# Antibody variants against a helical site on a bacterial carrier domain

A lysine projects from a helix of the target, a bacterial carrier domain-containing protein, toward the heavy-chain loops of an antibody Fv. Nearby, another helical stretch presents leucines and methionines interspersed with acidic residues.

Target sequence: MNREEAVKVVMSMLEKNVEGLEMSEDKMGETLENLGVDSLDVMLVVMDVGEAAGVTISDDEAEALDTPEKIVEFIAKQ

Starting Fv: VH: QVQLVQSGAEVKKPGASVKVSCKASGYTFTKNNIHWVRQAPGQGLEWMGYIDPETHTTKYNEKFRGKATMTSDTSASTAYMELSSLRSDDTAVYYCARQEKRTRTLAYWGQGTTVTVSS VL: DIVMTQSPSTLSASVGDRVTITCKASQDIMLFLAWYQQKPGKAPKLLISDATSLQSGVPSRFSGSGSGTEFTLTISSLQPDDFATYFCQQVLASPSTFGQGTKLEIK

Computed backbone of the complex, before any changes:
């Protein structure tokens, strides 16, 4: 999928997994921790990212996906 | 007062298709995923997949890939599931349900749509 | 796919009994387990989310416990309204999967 589509998917994915989160483009560079995404929510997001990208995400890859922008870049590469 | 209201029962012949609707009310339709679950007569529940009405992206249980097509119409606050190339073993009740955030559970269900496939 | 195995498949009990239904997952699903009640001709009703969290409006005689691979639904004092089929569901991995169901029959 193109980057524009990936941005929309990631923003919706975060909002649908995290109670009370409203995404906007200015938040794409914030760490998931700073956005209030706790460790269980991060695991759910990583699972959803793997499904969207059609891949199994390694522990090292999951650790690197710590901002919405990085998740967008990961999905867009697939 | 979240409510999901499904279209009525359908009787179809093998090889036909059917499109089941699920109209949502009492919340902002695009804020939650809509899941589809089937239950064959006398059997348990089987997850078919979901649609994200915000992005129109879908996730299918691979068992139903190519059989089921999930869509949504934001202006009508309605999700749809189309079943193609119907067979007698597609006879079941089909439910739509709204996914809750974080817990990912199904707290709100439609009343179910019975699809009967017989020759 | 993560297989959810419920036991027993059928359970007969009397009003006032303590009833226990178990659900085993083939893989670690942490707390991502739901319990549903379904009466004939009706849609399932969510009872418990996150393995232990009771839904609003569900009687306190219902409780859930467990994590990882073993989960339990308990009804502390069975009432006539509790006649139904009960399902667990894992909501961690795709495809999401249900247990095969436990039919609770009241004597």
């Amino acid at each position: 999928m193109n980057r524009e589509e990936a941005v929309k998917v990631v923003m919706s994915m975060l909002e649908k997994n995290v109670e009370g989160l409203e995404m906007s483009e200015d938040k794409m560079g914030e760490t998931l921790e700073n956005l209030g995404v706790d460790s269980l929510d991060v695991m759910l997001v990583v699972m959803d990212v793997g499904e969207a990208a059609g891949v199994t995400i390694s522990d090292d890859e999951a650790e690197a996906l710590d901002t919405p922008e990085k998740i967008v870049e990961f999905i867009a590469k697939q | 007062q979240v409510q999901l209201v499904q279209s009525g029962a359908e009787v179809k012949k093998p090889g036909a298709s059917v499109k089941v609707s699920c109209k949502a009310s009492g919340y902002t339709f695009t804020k939650n995923n809509i899941h589809w679950v089937r239950q064959a007569p006398g059997q348990g529940l089987e997850w078919m997949g979901y649609i994200d009405p915000e992005t129109h992206t879908t996730k299918y249980n691979e068992k139903f890939r190519g059989k089921a097509t999930m869509t949504s119409d934001t202006s009508a606050s309605t999700a749809y599931m189309e079943l193609s190339s119907l067979r007698s073993d597609d006879t079941a009740v089909y439910y739509c349900a709204r996914q809750e955030k974080r817990t990912r559970t199904l707290a709100y269900w439609g009343q179910g749509t019975t699809v009967t496939v017989s020759s | 796919d993560i297989v959810m195995t419920q036991s027993p498949s059928t359970l007969s009990a009397s009003v006032g009994d303590r009833v226990t239904i178990t659900c085993k997952a083939s893989q670690d699903i942490m707390l991502f387990l739901a319990w549903y009640q379904q009466k004939p001709g009706k849609a399932p009703k969510l009872l418990i989310s996150d393995a232990t969290s009771l839904q609003s409006g569900v009687p306190s005689r219902f409780s859930g416990s467990g994590s990882g691979t073993e989960f339990t639904l308990t009804i502390s004092s069975l009432q006539p309204d509790d006649f139904a089929t009960y399902f667990c569901q894992q909501v961690l991995a795709s495809p999401s999967t249900f247990g095969q169901g436990t039919k609770l029959e009241i004597k």

Every structure and every shift in binding described here comes from computation, with nothing measured experimentally. Antibody residues carry the prefix H: or L: for the heavy or light chain, target residues have no prefix, and numbering is sequential along each chain.

In the starting model, that lysine, K16, lies among H:T30, H:N33, H:D52 and H:K101. H:R102 pairs with D38 and D41, H:R104 pairs with D48, and L:M30 and L:F32 together cover L40, M43 and L44. Each trial modifies the best design so far, the incumbent, and is compared with it.

## Trial 1: L:A93V

The substitution L:A93V in CDR-L3 comes out ahead in the prediction and is carried forward. Valine, like alanine, only grazes M47. Its neighbour L:S94 gains a hydrogen bond to E51, while H:D52 stops packing against K16 but keeps their salt bridge. The branched side chain may help indirectly, by positioning the loop.

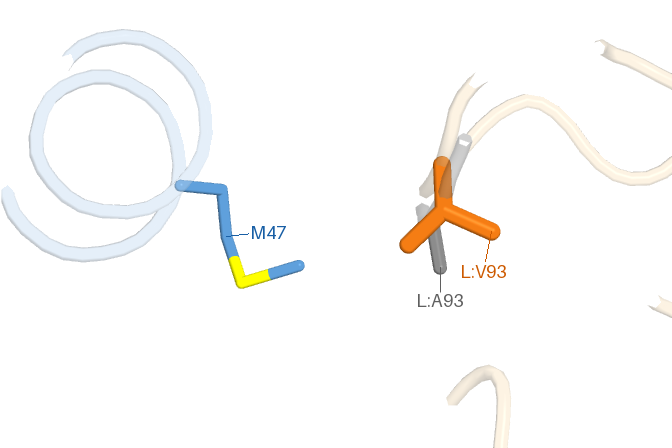
L:A93V beside M47, with the old side chain in gray, the new one in orange and the target residue in blue. Each close-up shows one of several predicted models, with close polar atoms joined by dashes; the text goes by what most predictions agree on, which may be fewer bonds.

## Trial 2: H:N32Y and H:D52N

Combining H:N32Y in CDR-H1 with H:D52N in CDR-H2 puts the design behind in the prediction. Position H:32 stays at the fringe of K16. The neutral amide of H:N52 preserves the hydrogen bond to S12 but gives up the salt bridge to K16. That loss apparently outweighs new hydrogen bonds from H:Y50 to E51, H:E54 to S12 and H:R104 to N17.

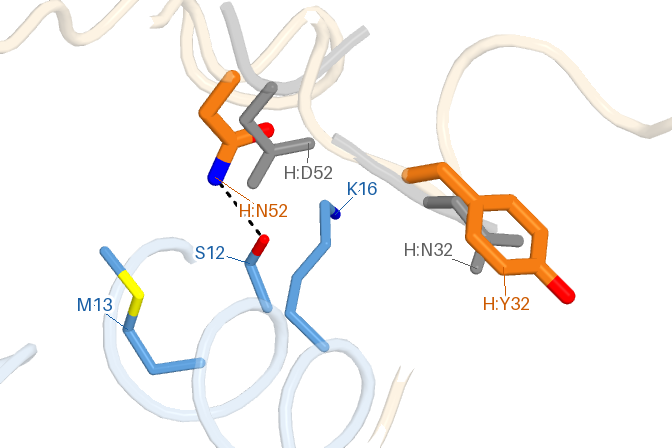
H:D52N and H:N32Y with S12, M13 and K16.

## Trial 3: H:Q99E

With H:Q99E in CDR-H3, the variant comes out far behind in the prediction. The glutamine makes only marginal contact with K16, and the glutamate variant cannot be reliably placed on the target. The contacts do not explain so large an effect, although a poorly solvated charge at the base of the loop is one possibility.

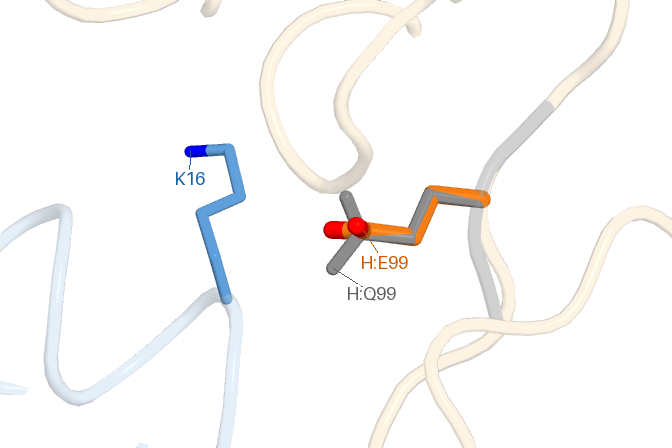
H:Q99E near K16, with the variant overlaid on the incumbent's pose.

## Trial 4: H:D52K

The charge reversal H:D52K falls far behind in the prediction. The aspartate hydrogen-bonds to S12 and pairs with K16, whereas the lysine variant has no dependable binding mode. Repulsion between the new lysine and K16 is a likely cause.

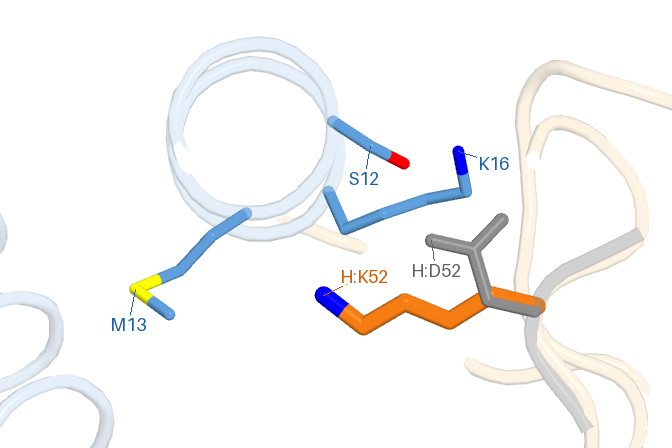
H:D52K superimposed on the incumbent's pose, with S12, M13 and K16.

## Trial 5: H:E54D, H:K101V and H:R102K

Together, H:E54D in CDR-H2 and H:K101V and H:R102K in CDR-H3 come out far behind in the prediction. H:D54 rests against S12, which the glutamate only brushes. H:V101 packs against K16, N17 and E19 but cannot supply the lysine's hydrogen bond to the E15 backbone. At H:102, the backbone hydrogen bond moves from N17 to K16 and the salt bridge from D38 to D41. The altered CDR-H3 contacts may be responsible, but no substitution is isolated.

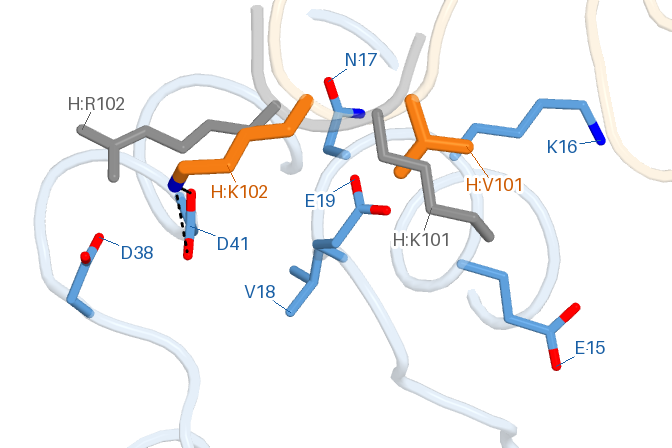
H:K101V and H:R102K with the E15 to E19 segment, D38 and D41.

## Trial 6: H:R102S and L:S94H

The prediction places the pair H:R102S and L:S94H far behind. In the incumbent, H:R102 bonds to N17 backbone to backbone and pairs with D38, while L:S94 hydrogen-bonds to E51. The variant yields no trustworthy complex. Serine lacks arginine's reach and charge, and histidine may crowd E51, so either could contribute.

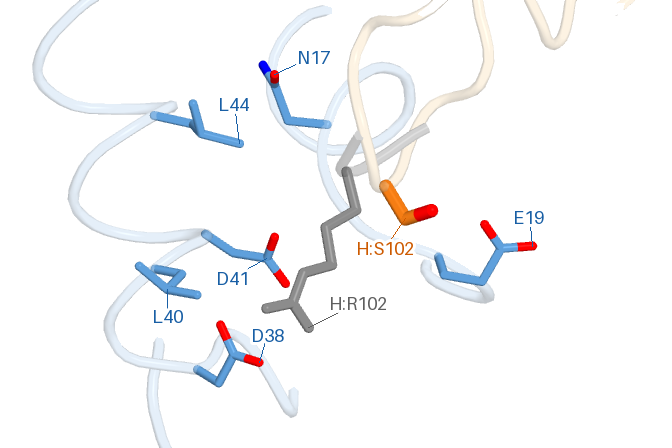
H:R102S laid onto the incumbent's pose, near N17, E19, D38 and D41.

## Trial 7: H:D52N

On its own, H:D52N comes out far behind in the prediction. Asparagine still hydrogen-bonds to S12 and lies against K16, but the salt bridge is gone. Elsewhere, H:E54 gains a bond to S12 and H:K101 loses contact with E19. Since asparagine nearly matches aspartate in shape, charge seems to be what matters here. The milder setback in trial 2 suggests that H:N32Y partly compensates.

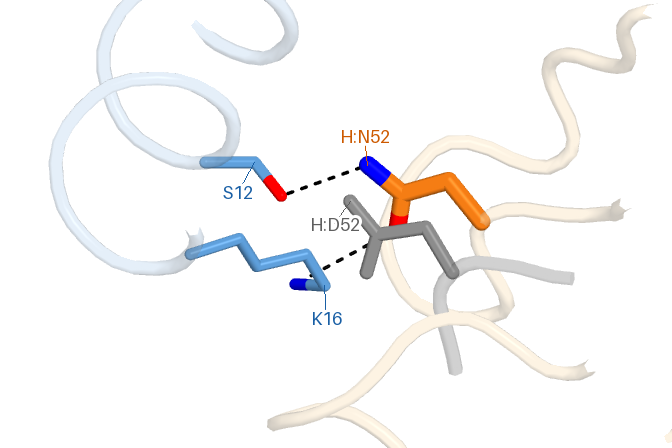
H:D52N with S12 and K16.

## Trial 8: H:D52L, H:E54Y and H:R102Y

A variant carrying H:D52L, H:E54Y and H:R102Y lands far behind in the prediction. It removes the charges that pair H:52 with K16 and H:102 with D38, and adds bulk at H:54, on the edge of S12 and K16. No reliable pose emerges. Given trials 4 and 7, losing the aspartate could be enough.

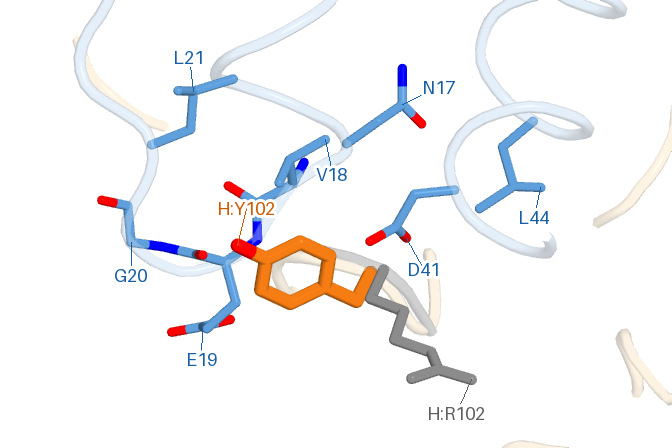
H:R102Y overlaid on the incumbent's pose, with N17 to L21, D41 and L44.

## Trial 9: H:R104L

H:R104L in CDR-H3 leaves the design far behind in the prediction. Arginine suits this mixed surface, lying against L44 while its charged tip pairs with D48. Leucine could offer only the nonpolar contact, which may be why the model finds no convincing placement for the variant.

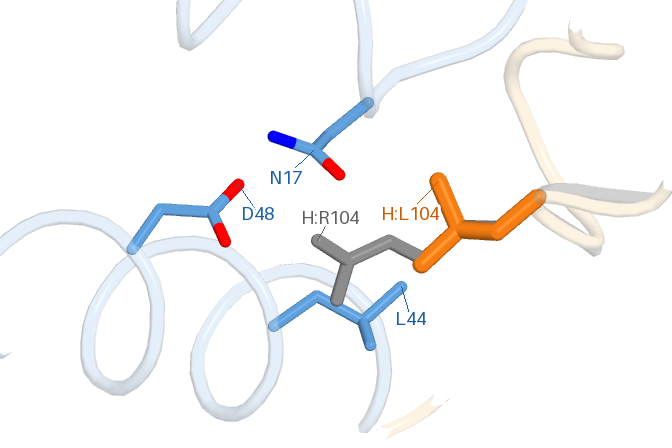
H:R104L superimposed on the incumbent's pose, with N17, L44 and D48.

## Trial 10: H:T30E, H:E54S and H:K59Y

H:T30E in CDR-H1, with H:E54S and H:K59Y in CDR-H2, comes out ahead in the prediction, and all three enter the incumbent. H:30 keeps its hydrogen bond to K16, which uses the antibody backbone. The small H:S54 hydrogen-bonds to S12 and K16, which the glutamate scarcely touches. H:Y59 stays against E51 without the lysine's salt bridge, and H:Y50 now donates a hydrogen bond to that carboxylate. Packing also appears between H:D52 and K16 and between H:T55 and K8. The gain cannot be assigned to any one substitution.

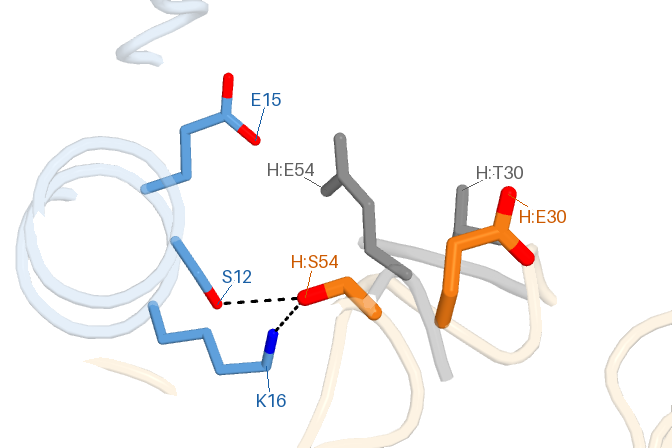
H:E54S and H:T30E with S12, E15 and K16.

## Trial 11: H:N32Y and H:S54E

Adding H:N32Y and restoring glutamate through H:S54E moves the design ahead in the prediction, making it the new incumbent. H:E54 trades the serine's hydrogen bonds for a salt bridge to K16, despite lying near the similarly charged E15. H:Y32, like the asparagine, only skims K16. The salt bridge may help, and trials 2 and 7 suggest the tyrosine does too, though its contacts do not show how.

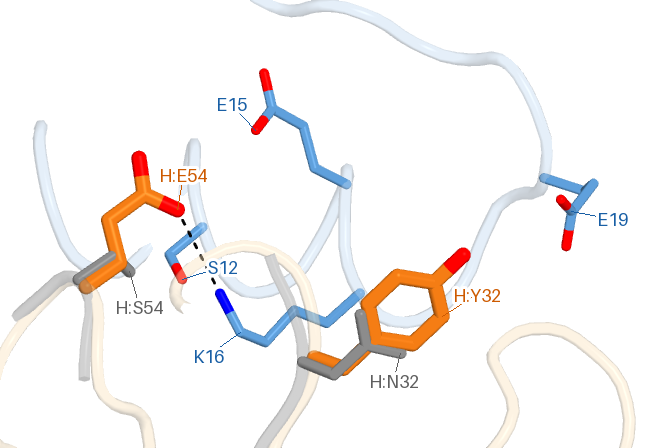
H:S54E and H:N32Y with S12, E15, K16 and E19.

## Trial 12: H:N33D

H:N33D in CDR-H1 comes out behind in the prediction. The aspartate retains the packing against K16 and adds a salt bridge, and H:R102 gains a backbone bond to the same lysine. However, K16 loses its hydrogen bond with H:E30, its packing with H:D52 and its salt bridge with H:E54. Another carboxylate appears to compete for a lysine that already has enough partners.

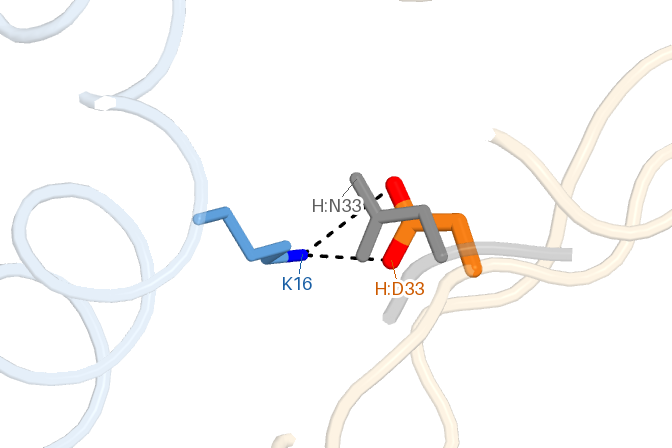
H:N33D beside K16.

## Trial 13: H:E30D and H:R104W

With H:E30D and H:R104W, the design drops far behind in the prediction. The Fv adopts a different pose, in which H:D30 has no persistent contact to replace the backbone bond to K16. H:W104 lies against K8, away from the arginine's partners N17, L44 and D48. Trial 9 points to the missing arginine as the likelier cause.

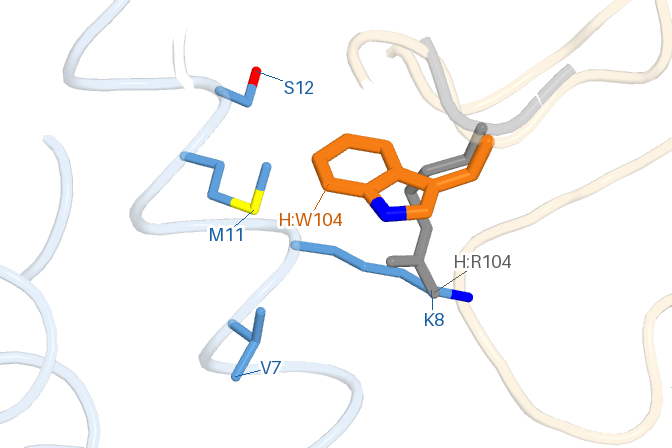
H:R104W with V7, K8, M11 and S12, with the incumbent laid onto the variant's pose.

## Trial 14: H:T57Y and L:F32L

H:T57Y in CDR-H2 and L:F32L in CDR-L1 come out about level in the prediction, so the incumbent stays. The tyrosine keeps the threonine's contact with A52 and adds packing and a hydrogen bond to E51. The smaller L:L32 holds L44 but releases L40, while H:R102 settles against L40 and D41. Gains and losses may cancel, or both substitutions may be nearly neutral.

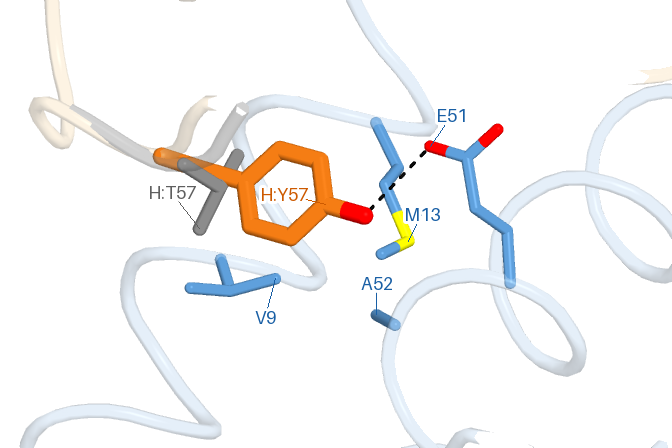
H:T57Y with V9, M13, E51 and A52.

## Trial 15: H:E54G

Removing a side chain with H:E54G sets the variant behind in the prediction. Glycine avoids the like charge of E15 but forfeits the K16 salt bridge and makes no lasting contact. K16 gains a hydrogen bond from H:N33 while losing its bond with H:E30 and its packing with H:D52. The glutamate seems worth its proximity to E15, although glycine may also loosen the loop.

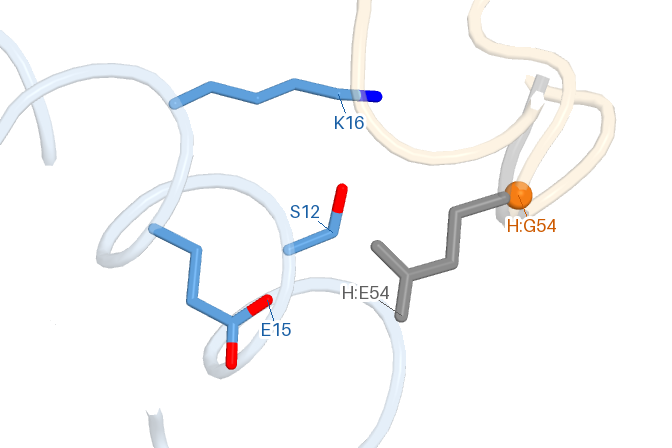
H:E54G with S12, E15 and K16.

## Trial 16: H:E54D, H:Y59R and H:R102Q

The combination of H:E54D, H:Y59R and H:R102Q comes out far behind in the prediction. The shorter H:D54 bonds to S12 and remains near E15, without the offsetting salt bridge to K16. H:R59 adds a salt bridge to E51, but H:Y50 loses its hydrogen bond there. H:Q102 exchanges packing against E19 for a backbone bond to N17. L:F32 and L:L92 gain contact with D41 and L44, respectively, while L:M30 leaves M43 and H:D52 stops packing against K16. The cost may be spread over several of these changes.

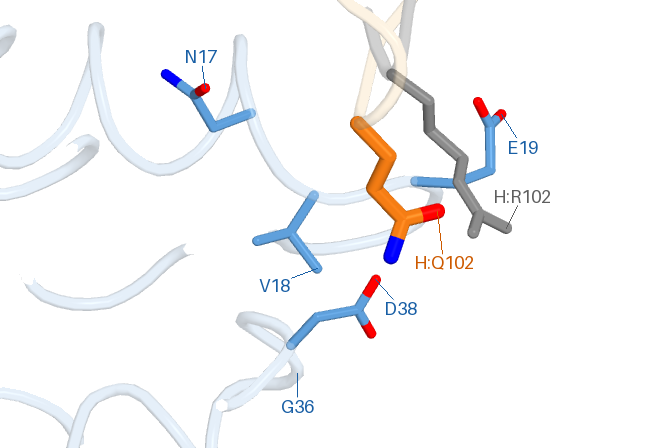
H:R102Q with N17, V18, E19, G36 and D38.

## Trial 17: H:Y50I and L:S94T

Pairing H:Y50I in CDR-H2 with L:S94T in CDR-L3 puts the variant far behind in the prediction. Both original hydroxyls hydrogen-bond to E51, and the variant's position on the target is uncertain. Isoleucine has no side-chain donor, while threonine keeps a hydroxyl but adds a methyl group that could misalign it. Disruption around E51 is plausible, though the two effects cannot be separated.

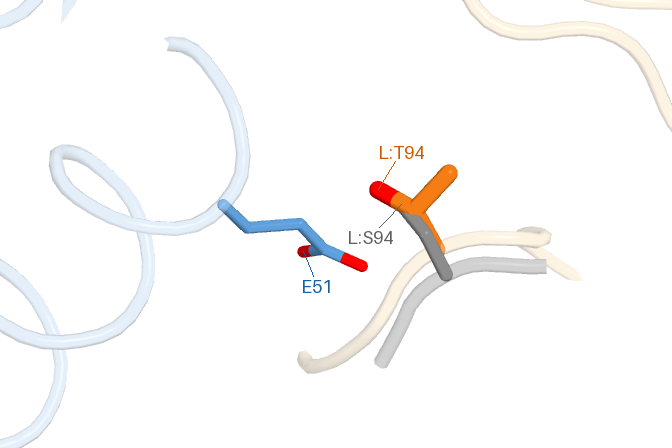
L:S94T beside E51.

## Trial 18: H:T55V, H:Y59K and L:F32Y

H:T55V, H:Y59K and L:F32Y together come out behind in the prediction. In CDR-H2, H:V55 keeps the contacts with K8 and V9 and adds S12. L:Y32 retains L44 and trades packing against L40 for a hydrogen bond to D41. H:K59 forms a salt bridge to E51, which loses its hydrogen bonds from H:Y50 and L:S94. As in trial 16, a positive charge at H:59 may draw E51 away from other partners.

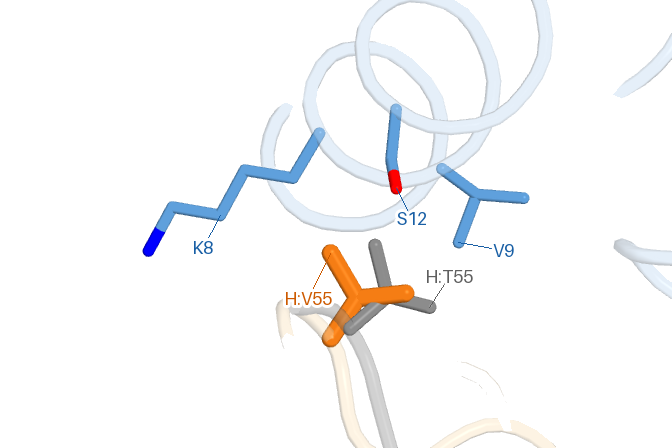
H:T55V with K8, V9 and S12.

## The resulting design

The best design is the incumbent from trial 11, which comes out far ahead of the start in the prediction and has a confidently modelled interface. It carries H:T30E, H:N32Y, H:K59Y and L:A93V, with H:54 back at its original glutamate.

Final Fv: VH: QVQLVQSGAEVKKPGASVKVSCKASGYTFEKYNIHWVRQAPGQGLEWMGYIDPETHTTYYNEKFRGKATMTSDTSASTAYMELSSLRSDDTAVYYCARQEKRTRTLAYWGQGTTVTVSS VL: DIVMTQSPSTLSASVGDRVTITCKASQDIMLFLAWYQQKPGKAPKLLISDATSLQSGVPSRFSGSGSGTEFTLTISSLQPDDFATYFCQQVLVSPSTFGQGTKLEIK

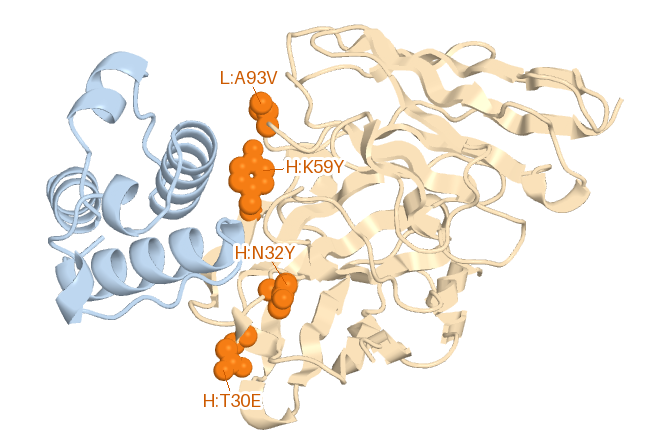
The whole final complex, with the target in pale blue, the Fv in pale orange and side chains that differ from the start as orange spheres.

## What the target wants from a binder

The predictions favor an acidic pocket around K16. Aspartate at H:52 pairs with the lysine while bonding to S12, and glutamate at H:54 has the length to reach it too. Neutral amides are preferred to acids at H:33 and H:99, so the placement of negative charge appears to matter more than its amount.

In CDR-H3, the predictions favor long, basic side chains, most clearly H:R104, which spans N17, L44 and D48. Variants replacing H:K101 or H:R102 also fall far behind, though always alongside other substitutions. Around E51, the favored arrangement has hydroxyl donors at H:Y50 and L:S94, with H:Y59 packed alongside. L:M30, L:F32 and L:L92 provide nonpolar cover for L40, M43, L44 and M47, while L:V93 and probably H:Y32 help with little direct contact.

The changes to avoid, on these predictions, are neutralizing or reversing the charge at H:52, removing the H:54 side chain, adding acids at H:33 or H:99, and making H:104 hydrophobic. More tentatively, they also disfavor gaining a salt bridge at H:59 at the expense of the hydrogen bonds to E51.